# Replacements in a minibinder against gamma-DL-glutamyl hydrolase

The target was gamma-DL-glutamyl hydrolase from Bacteroidota, possibly one domain of it.

Target sequence: MKTTLYSSLLLVFIITACSFKKKEIAKSSVAFENIESLSKRDSIINYAKNYLNAPYLYAGNSPKTGFDCSGFVSFVFNHFEVNLPRSSSGYKNLGKPLNEKDFKVGDVLVFYGYQDRNIVGHLGIICKADGMQSEFIHASSGKAQSVTISSLGSDHYTKRFYKCIDVLEL

Starting binder: MKFRRARLMVNLEEPGKAFLFDEEEEKTVAILKVKEVEIGKEKRYPDKNGKKYLVIVLKRVPSDDGEFDAYEAEFLE

In silico complex, binder last:
């Protein structure tokens, strides 16, 4: 009687759990992909933040000697097996421009040159998504002279904003 | 006296700062205080520690980094 009850309950649990697990696996597969995507984007930014205060170095691409803007972006994404252009000029025609409502953590901000809007001059990685008020981590040749976090909403960066691209879905 | 080929990268965001980049070694040799670039003249530029580098700026060239003005230069090793 106990063995038959346990076997029947286990079989019903297995059949119900299999049906629930199939539906839960389908929902979990969608939720897992969404969670995995968010976790990957958070992982990218957590990795990038390990290099806060690394010095700015023209043509630099190493945490030991320093980074320029594209060297930092390339270094971070290469750790996640995402190969991006080594030079900022390679971003001019890269990716599709996002609407500000679609900015996400891990997206790359692309800025015009400081005094020349015909060229790309700077890059950053969104670390807190908030449209045109987003925060980004970057190797700054400005006051910080280092890897730092800045606001897209500052006059300096808003005026130079060219585009935001999702480098995980090129 | 050996002049080495260089690129002087004048910071547009932080005026008065420039990277002296050795083209042969592909390395920044110094971060110089540069108030004004004079093409065709040998000048001594100090780093932040006061060490002076003898540099001749040859011409302005297209910049590969829009945060900088770029100059072809030579410096004394």
């Amino acid at each position: 009687m106990k063995t038959t009850l346990y076997s029947s309950l286990l079989l019903v649990f297995i059949i119900t759990a299999c049906s629930f697990k199939k539906k839960e696996i389908a929902k979990s597969s969608v939720a897992f992909e969404n969670i995995e995507s968010l976790s990957k984007r958070d992982s990218i930014i957590n990795y990038a933040k390990n290099y806060l205060n690394a010095p700015y170095l023209y043509a630099g691409n190493s945490p030991k000697t320093g980074f320029d803007c594209s060297g930092f972006v390339s270094f971070v994404f290469n750790h996640f097996e995402v190969n991006l252009p080594r030079s900022s000029s390679g971003y001019k025609n890269l990716g599709k421009p996002l609407n500000e409502k679609d900015f996400k953590v891990g997206d790359v901000l692309v800025f015009y040159g400081y005094q020349d809007r015909n060229i790309v001059g700077h890059l950053g990685i969104i670390c807190k998504a908030d449209g045109m008020q987003s925060e980004f981590i970057h190797a700054s040749s400005g006051k910080a002279q280092s890897v730092t976090i800045s606001s897209l909403g500052s006059d300096h960066y808003t005026k130079r904003f060219y585009k935001c691209i999702d480098v995980l879905e090129l | 006296m050996k002049f080495r080929r260089a690129r002087l990268m004048v910071n547009l965001e932080e005026p008065g700062k420039a990277f002296l980049f050795d083209e042969e070694e592909e390395k920044t040799v110094a971060i110089l205080k540069v108030k004004e670039v004079e093409i065709g003249k040998e000048k001594r530029y100090p780093d932040k520690n006061g060490k002076k580098y003898l540099v001749i700026v040859l011409k302005r060239v297209p910049s590969d980094d829009g945060e900088f003005d770029a100059y072809e230069a030579e410096f004394l090793e």

All structures and outcomes here were predicted by computation, not measured in experiments.

## Step 1: Glu14→Arg, Phe19→Ile, Thr28→Gln

These three binder replacements were predicted to impair binding. Strand residue Phe19 had rested against target Tyr56, Leu57 and Tyr58, whereas the smaller Ile reached only Tyr58, a plausible cost. Loop residue Arg14 traded a hydrogen bond to the target's Lys143 backbone for one to Gln145, and Gln28 still touched target Leu57. The starting design remained the parent sequence.

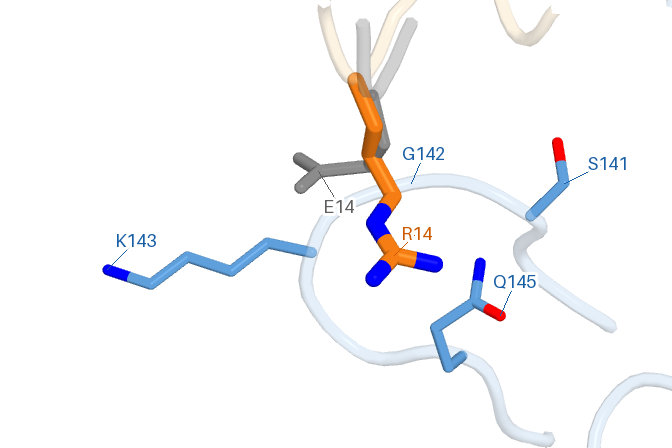
Glu14→Arg near target Gly142, Lys143 and Gln145, with the old side chain gray, the new one orange and target residues blue. These views use one predicted model apiece and draw its polar contacts as dashes; the description keeps to bonds found in a majority of the models.

## Step 2: Asn11→Pro, Glu13→Asp

This variant was expected to bind less strongly than the parent sequence. Proline, which cannot donate a hydrogen bond, lost Asn11's link to the target's Ser141 backbone. Asp13 kept target Tyr114 but lost Gly142 and the hydrogen bond to His156, perhaps because it was too short. New contacts elsewhere apparently did not compensate.

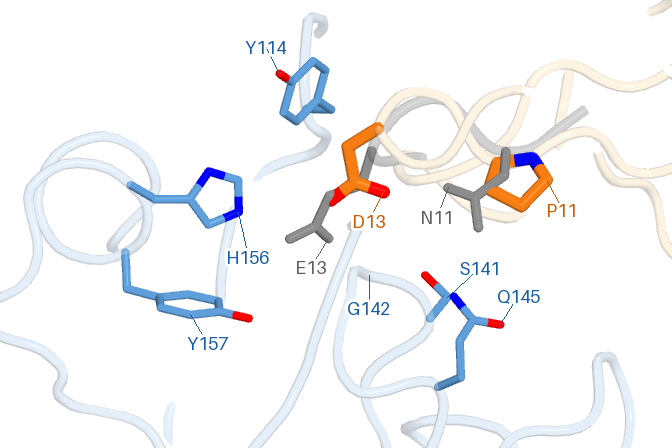
Asn11→Pro and Glu13→Asp near target Tyr114, Ser141 and His156.

## Step 3: Asp64→Glu, Asp65→Arg

These loop replacements reduced predicted binding. The two aspartates had hydrogen-bonded to target Tyr58 and Tyr56, respectively, and both bonds disappeared. Arg65 turned a like-charge encounter with target Asp68 into a salt bridge, but itself approached the positive target Arg86. Reversing the charge may simply have exchanged one repulsion for another.

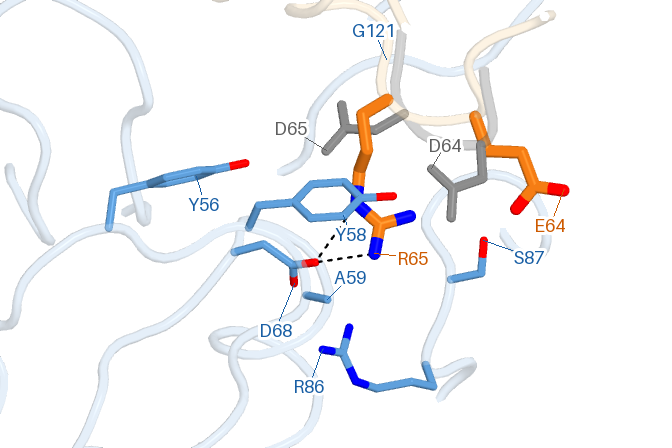
Asp64→Glu and Asp65→Arg near target Tyr56, Tyr58, Asp68 and Arg86.

## Step 4: Asp64→His, Phe68→Leu

The variant underperformed the parent sequence in the prediction. His64 lost the hydrogen bond to target Tyr58 and only grazed Ser88. The binder's strand residue Phe68 had spanned target Tyr56, Tyr58 and Ser141, while Leu met only Tyr58, suggesting that greasiness alone could not replace a broad ring.

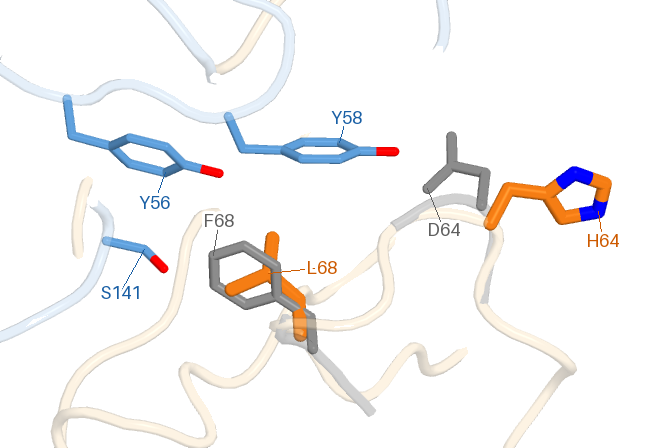
Asp64→His and Phe68→Leu near target Tyr56, Tyr58 and Ser141.

## Step 5: Met9→His, Phe19→Glu, Thr28→Asn

These replacements appeared to impair binding severely in the model, which could not place the binder reliably. The original three strand residues had together covered target Tyr56, Leu57 and Tyr58. Bringing more polar groups, including a charge, against this largely hydrophobic patch was a likely cause.

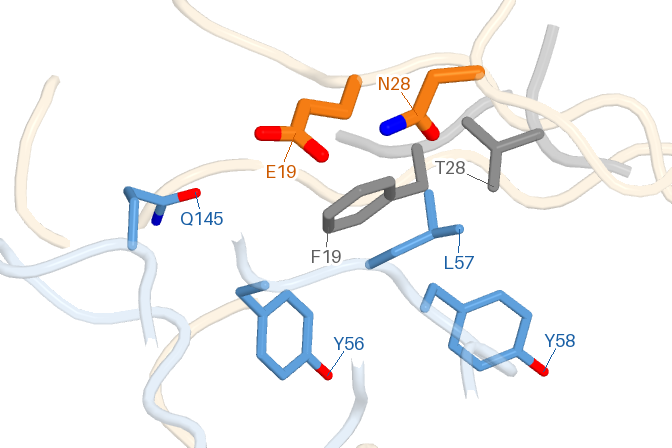
Phe19→Glu and Thr28→Asn near target Tyr56, Leu57 and Tyr58.

## Step 6: Leu12→Val, Phe68→Ala

This variant was predicted to bind more weakly than the parent sequence. Val12 retained the loop's contact with target Tyr114, but Ala68 made no lasting contact at all. Removing the ring from beside the target's tyrosines seemed the likelier explanation, although it was not tested alone.

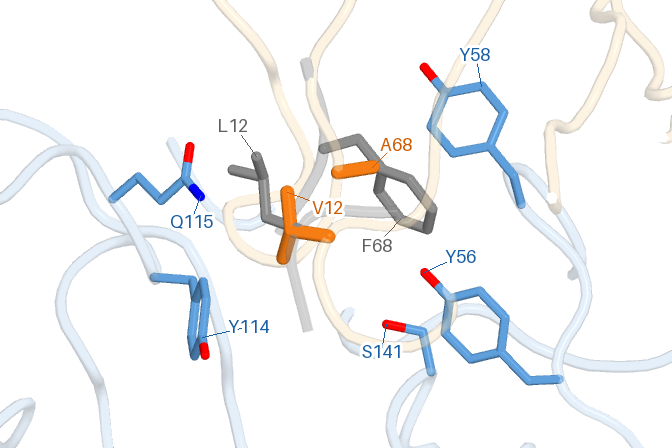
Leu12→Val and Phe68→Ala near target Tyr56, Tyr58 and Tyr114.

## Step 7: Glu13→Asn, Phe19→Tyr, Asp64→Phe

Predicted binding fell sharply with this set, and no dependable binding geometry emerged. It removed two carboxylates that had hydrogen-bonded to target His156 and Tyr58, while keeping a ring at binder position 19. The individual effects could not be separated.

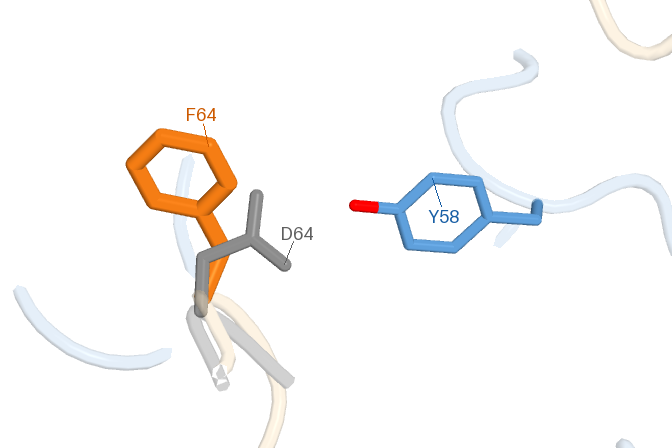
Asp64→Phe near target Tyr58, with the variant laid onto the earlier design's pose.

## Step 8: Asn11→Ser, Phe19→Met, Phe21→Tyr

This set fell far short of the parent sequence in the prediction, leaving the binder's placement uncertain. Asn11 had bonded to the target's Ser141 backbone, and the two phenylalanines had covered target Tyr56 through Ala59. A shorter polar group at 11 or a flexible chain at 19 might have loosened those holds.

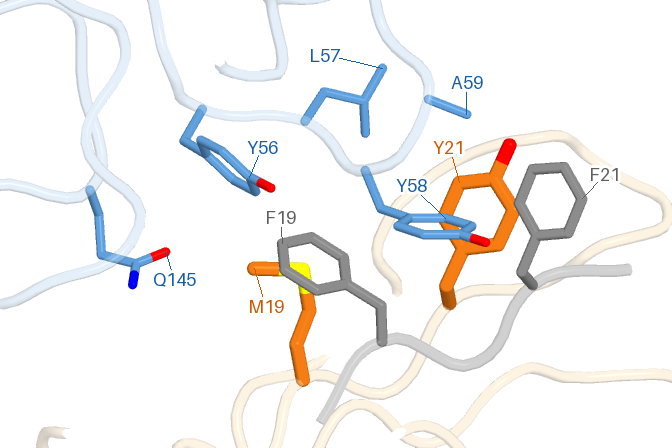
Phe19→Met and Phe21→Tyr near target Tyr56, Leu57, Tyr58 and Ala59.

## Step 9: Glu13→Asn, Phe68→Val

This pair was predicted to impair binding greatly, again without a trustworthy pose. It removed both the carboxylate facing target His156 and the ring against target Tyr56 and Tyr58. Weakening two separate anchors at once may explain the size of the drop.

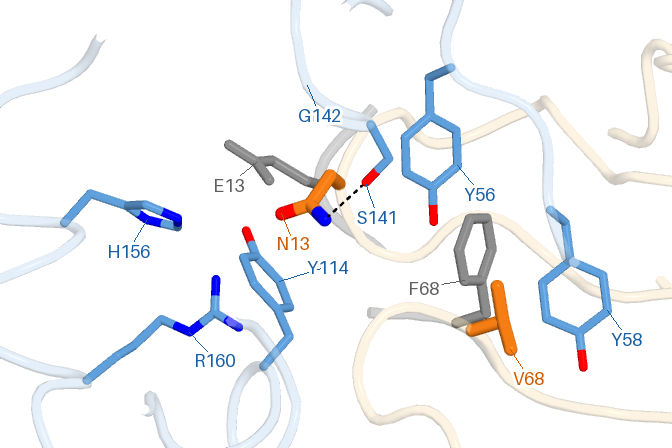
Glu13→Asn and Phe68→Val near target Tyr56, Tyr58, Tyr114 and His156.

## Step 10: Glu67→Phe, Phe68→Tyr

The variant was expected to bind far less strongly than the parent sequence, and the binder shifted on the target. Loop residue Glu67 had formed a salt bridge with target Arg160 and a hydrogen bond with Ser141, neither possible for a phenyl ring. Binder Asp65 took over both, but Tyr68 touched only target Tyr58, and binder residues 12 to 14 each lost a contact.

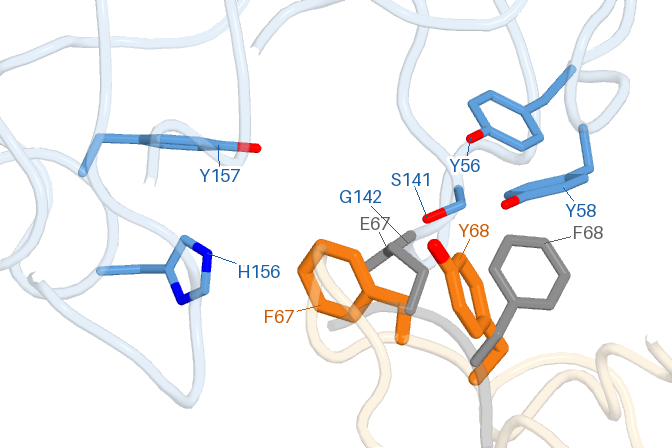
Glu67→Phe and Phe68→Tyr near target Tyr56, Tyr58, Ser141 and His156, with the old binder laid onto the new pose.

## Step 11: Lys17→Leu, Phe19→Tyr

These strand replacements improved predicted binding, and the variant became the parent sequence. Tyr19 preserved the packing against target Tyr56, Leu57 and Tyr58 and added a hydrogen bond to Gln145, presumably through its hydroxyl. Binder position 17 only brushed target Gln145 before and after. Tyr19 was therefore the likelier contributor, and the drop in step 7 probably arose from the accompanying replacements.

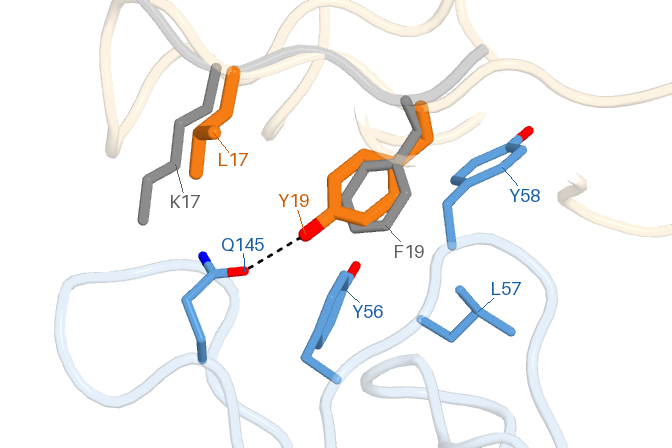
Lys17→Leu and Phe19→Tyr near target Tyr56, Leu57, Tyr58 and Gln145.

## Step 12: Glu26→Gln, Lys48→Arg, Glu67→Asp

This set outperformed the parent sequence in the prediction and was carried forward. Asp67 kept the salt bridge with target Arg160, exchanging hydrogen bonds to His122 and Ser141 for one to the Tyr114 backbone. The backbone of binder Asp64 also gained a hydrogen bond to target Ser88. The shorter acid may have seated this loop better, though indirect effects from binder positions 26 and 48, which made no persistent contact, remained possible.

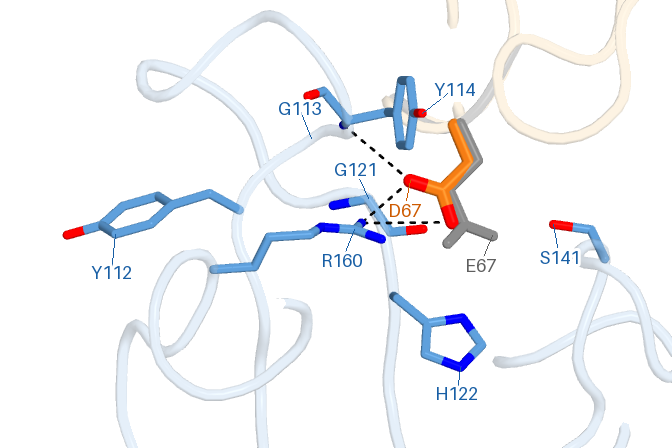
Glu67→Asp near target Tyr114, Gly121, His122 and Arg160.

## Step 13: Phe21→Tyr, Leu76→Arg

These replacements appeared to have little effect on predicted binding and were not kept. Tyr21 lay against target Tyr58 and Ala59 as Phe had, with no new hydrogen bond, and binder position 76 stayed out of steady contact. Tyr21 was thus unlikely to explain step 8 by itself.

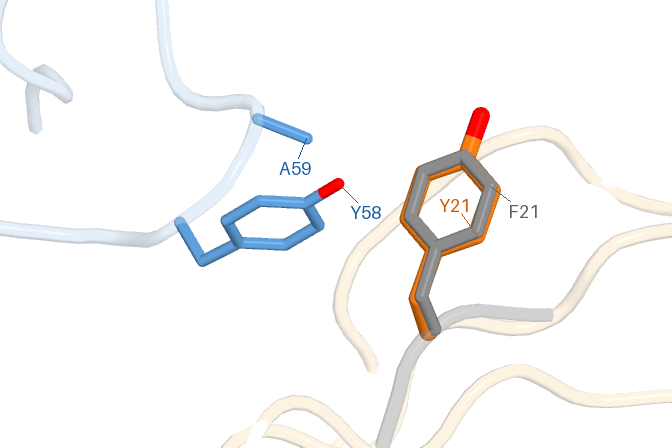
Phe21→Tyr near target Tyr58 and Ala59.

## Step 14: Asn11→Asp, Ile31→Pro, Phe75→Tyr

This variant was predicted to bind less strongly than the parent sequence. Asp11 still hydrogen-bonded to target Ser141, but no longer to its backbone. Pro31 lost the packing against target Leu57 and may have distorted its own strand, while binder position 75 remained uninvolved. Hydrogen bonds to target His156, Lys143 and Ser88 also vanished, suggesting a wider disturbance.

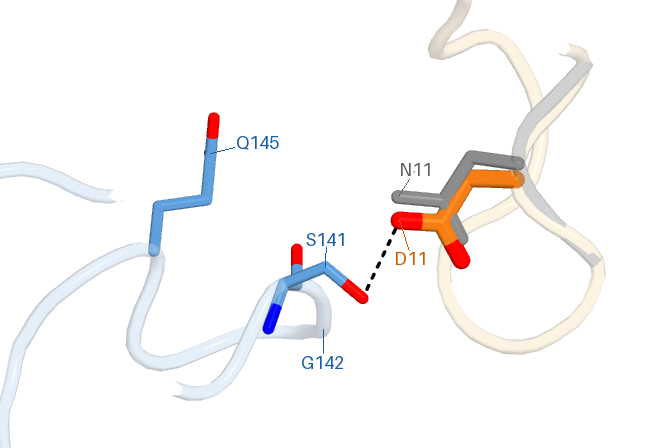
Asn11→Asp near target Ser141, Gly142 and Gln145.

## Step 15: Asn11→Pro, Glu13→Ser

This pair lowered predicted binding. As in step 2, Pro11 scarcely met target Ser141. Ser13 kept target Tyr114 but lost Gly142 and the hydrogen bonds to Ser141 and His156, again pointing to a need for glutamate's reach. Bonds from other binder residues to target Lys143 and Ser88 were lost too.

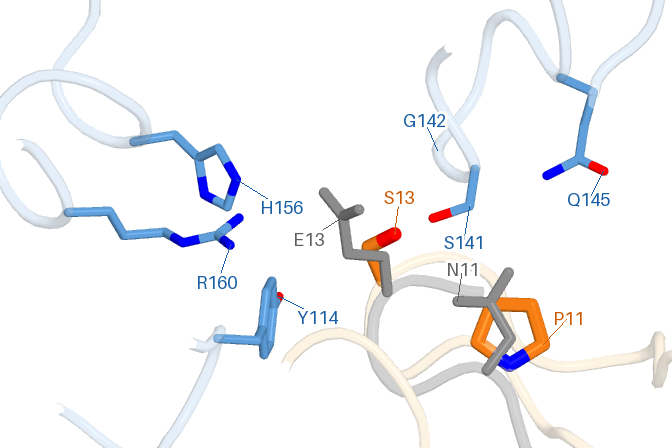
Asn11→Pro and Glu13→Ser near target Tyr114, Ser141 and His156.

## Step 16: Glu14→Val, Pro15→Glu

The variant roughly matched the parent sequence in the prediction and was not adopted. Val14 still touched target Gly142 but gave up the hydrogen bond to the Lys143 backbone, so that bond seemed dispensable. Neither residue at binder position 15 engaged the target consistently.

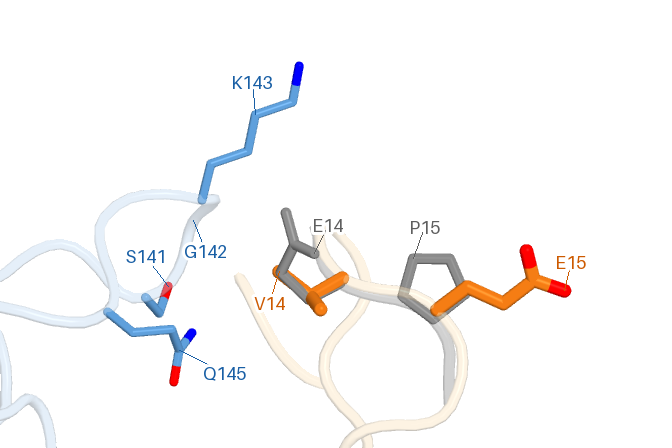
Glu14→Val and Pro15→Glu near target Gly142 and Lys143.

## The final design

The best design came from step 12 and carried Lys17→Leu, Phe19→Tyr, Glu26→Gln, Lys48→Arg and Glu67→Asp. It was predicted to bind far better than the starting design, with a confidently modelled interface.

Final binder: MKFRRARLMVNLEEPGLAYLFDEEEQKTVAILKVKEVEIGKEKRYPDRNGKKYLVIVLKRVPSDDGDFDAYEAEFLE

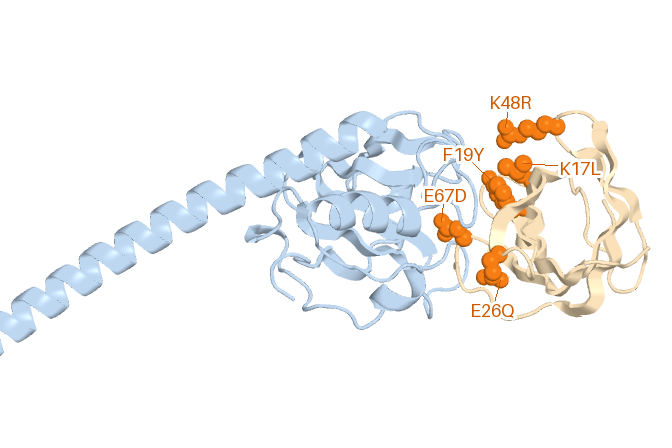
The final complex, with the target pale blue, the binder pale orange and side chains that differ from the start shown as orange spheres.

## What this target wants from a binder

Because replacements came in groups, preferences at single positions remained inferences. The predictions favored broad aromatic cover of the target's Tyr56–Ala59 loop: binder Phe68, Phe or Tyr at 21, and Tyr19, which also reached target Gln145. Binder Met9, Thr28 and Ile31 completed the packing, and Arg7 hydrogen-bonded to target Tyr58.

Around that patch, they favored polar groups of the right length. Binder Asn11 met the target's Ser141 backbone, Glu13 reached target His156, and Asp64 bonded to target Tyr58. An acid at binder position 67, Asp in the best design, paired with target Arg160, while binder Gly66 bonded backbone to backbone with target Tyr114 and Val120. Binder positions 14, 15 and 76 looked tolerant.

The predictions argued against non-aromatic residues at binder positions 19 and 68, shortening Glu13, enlarging Asp64, introducing proline at 11 or 31, and replacing the acid at 67 with a ring.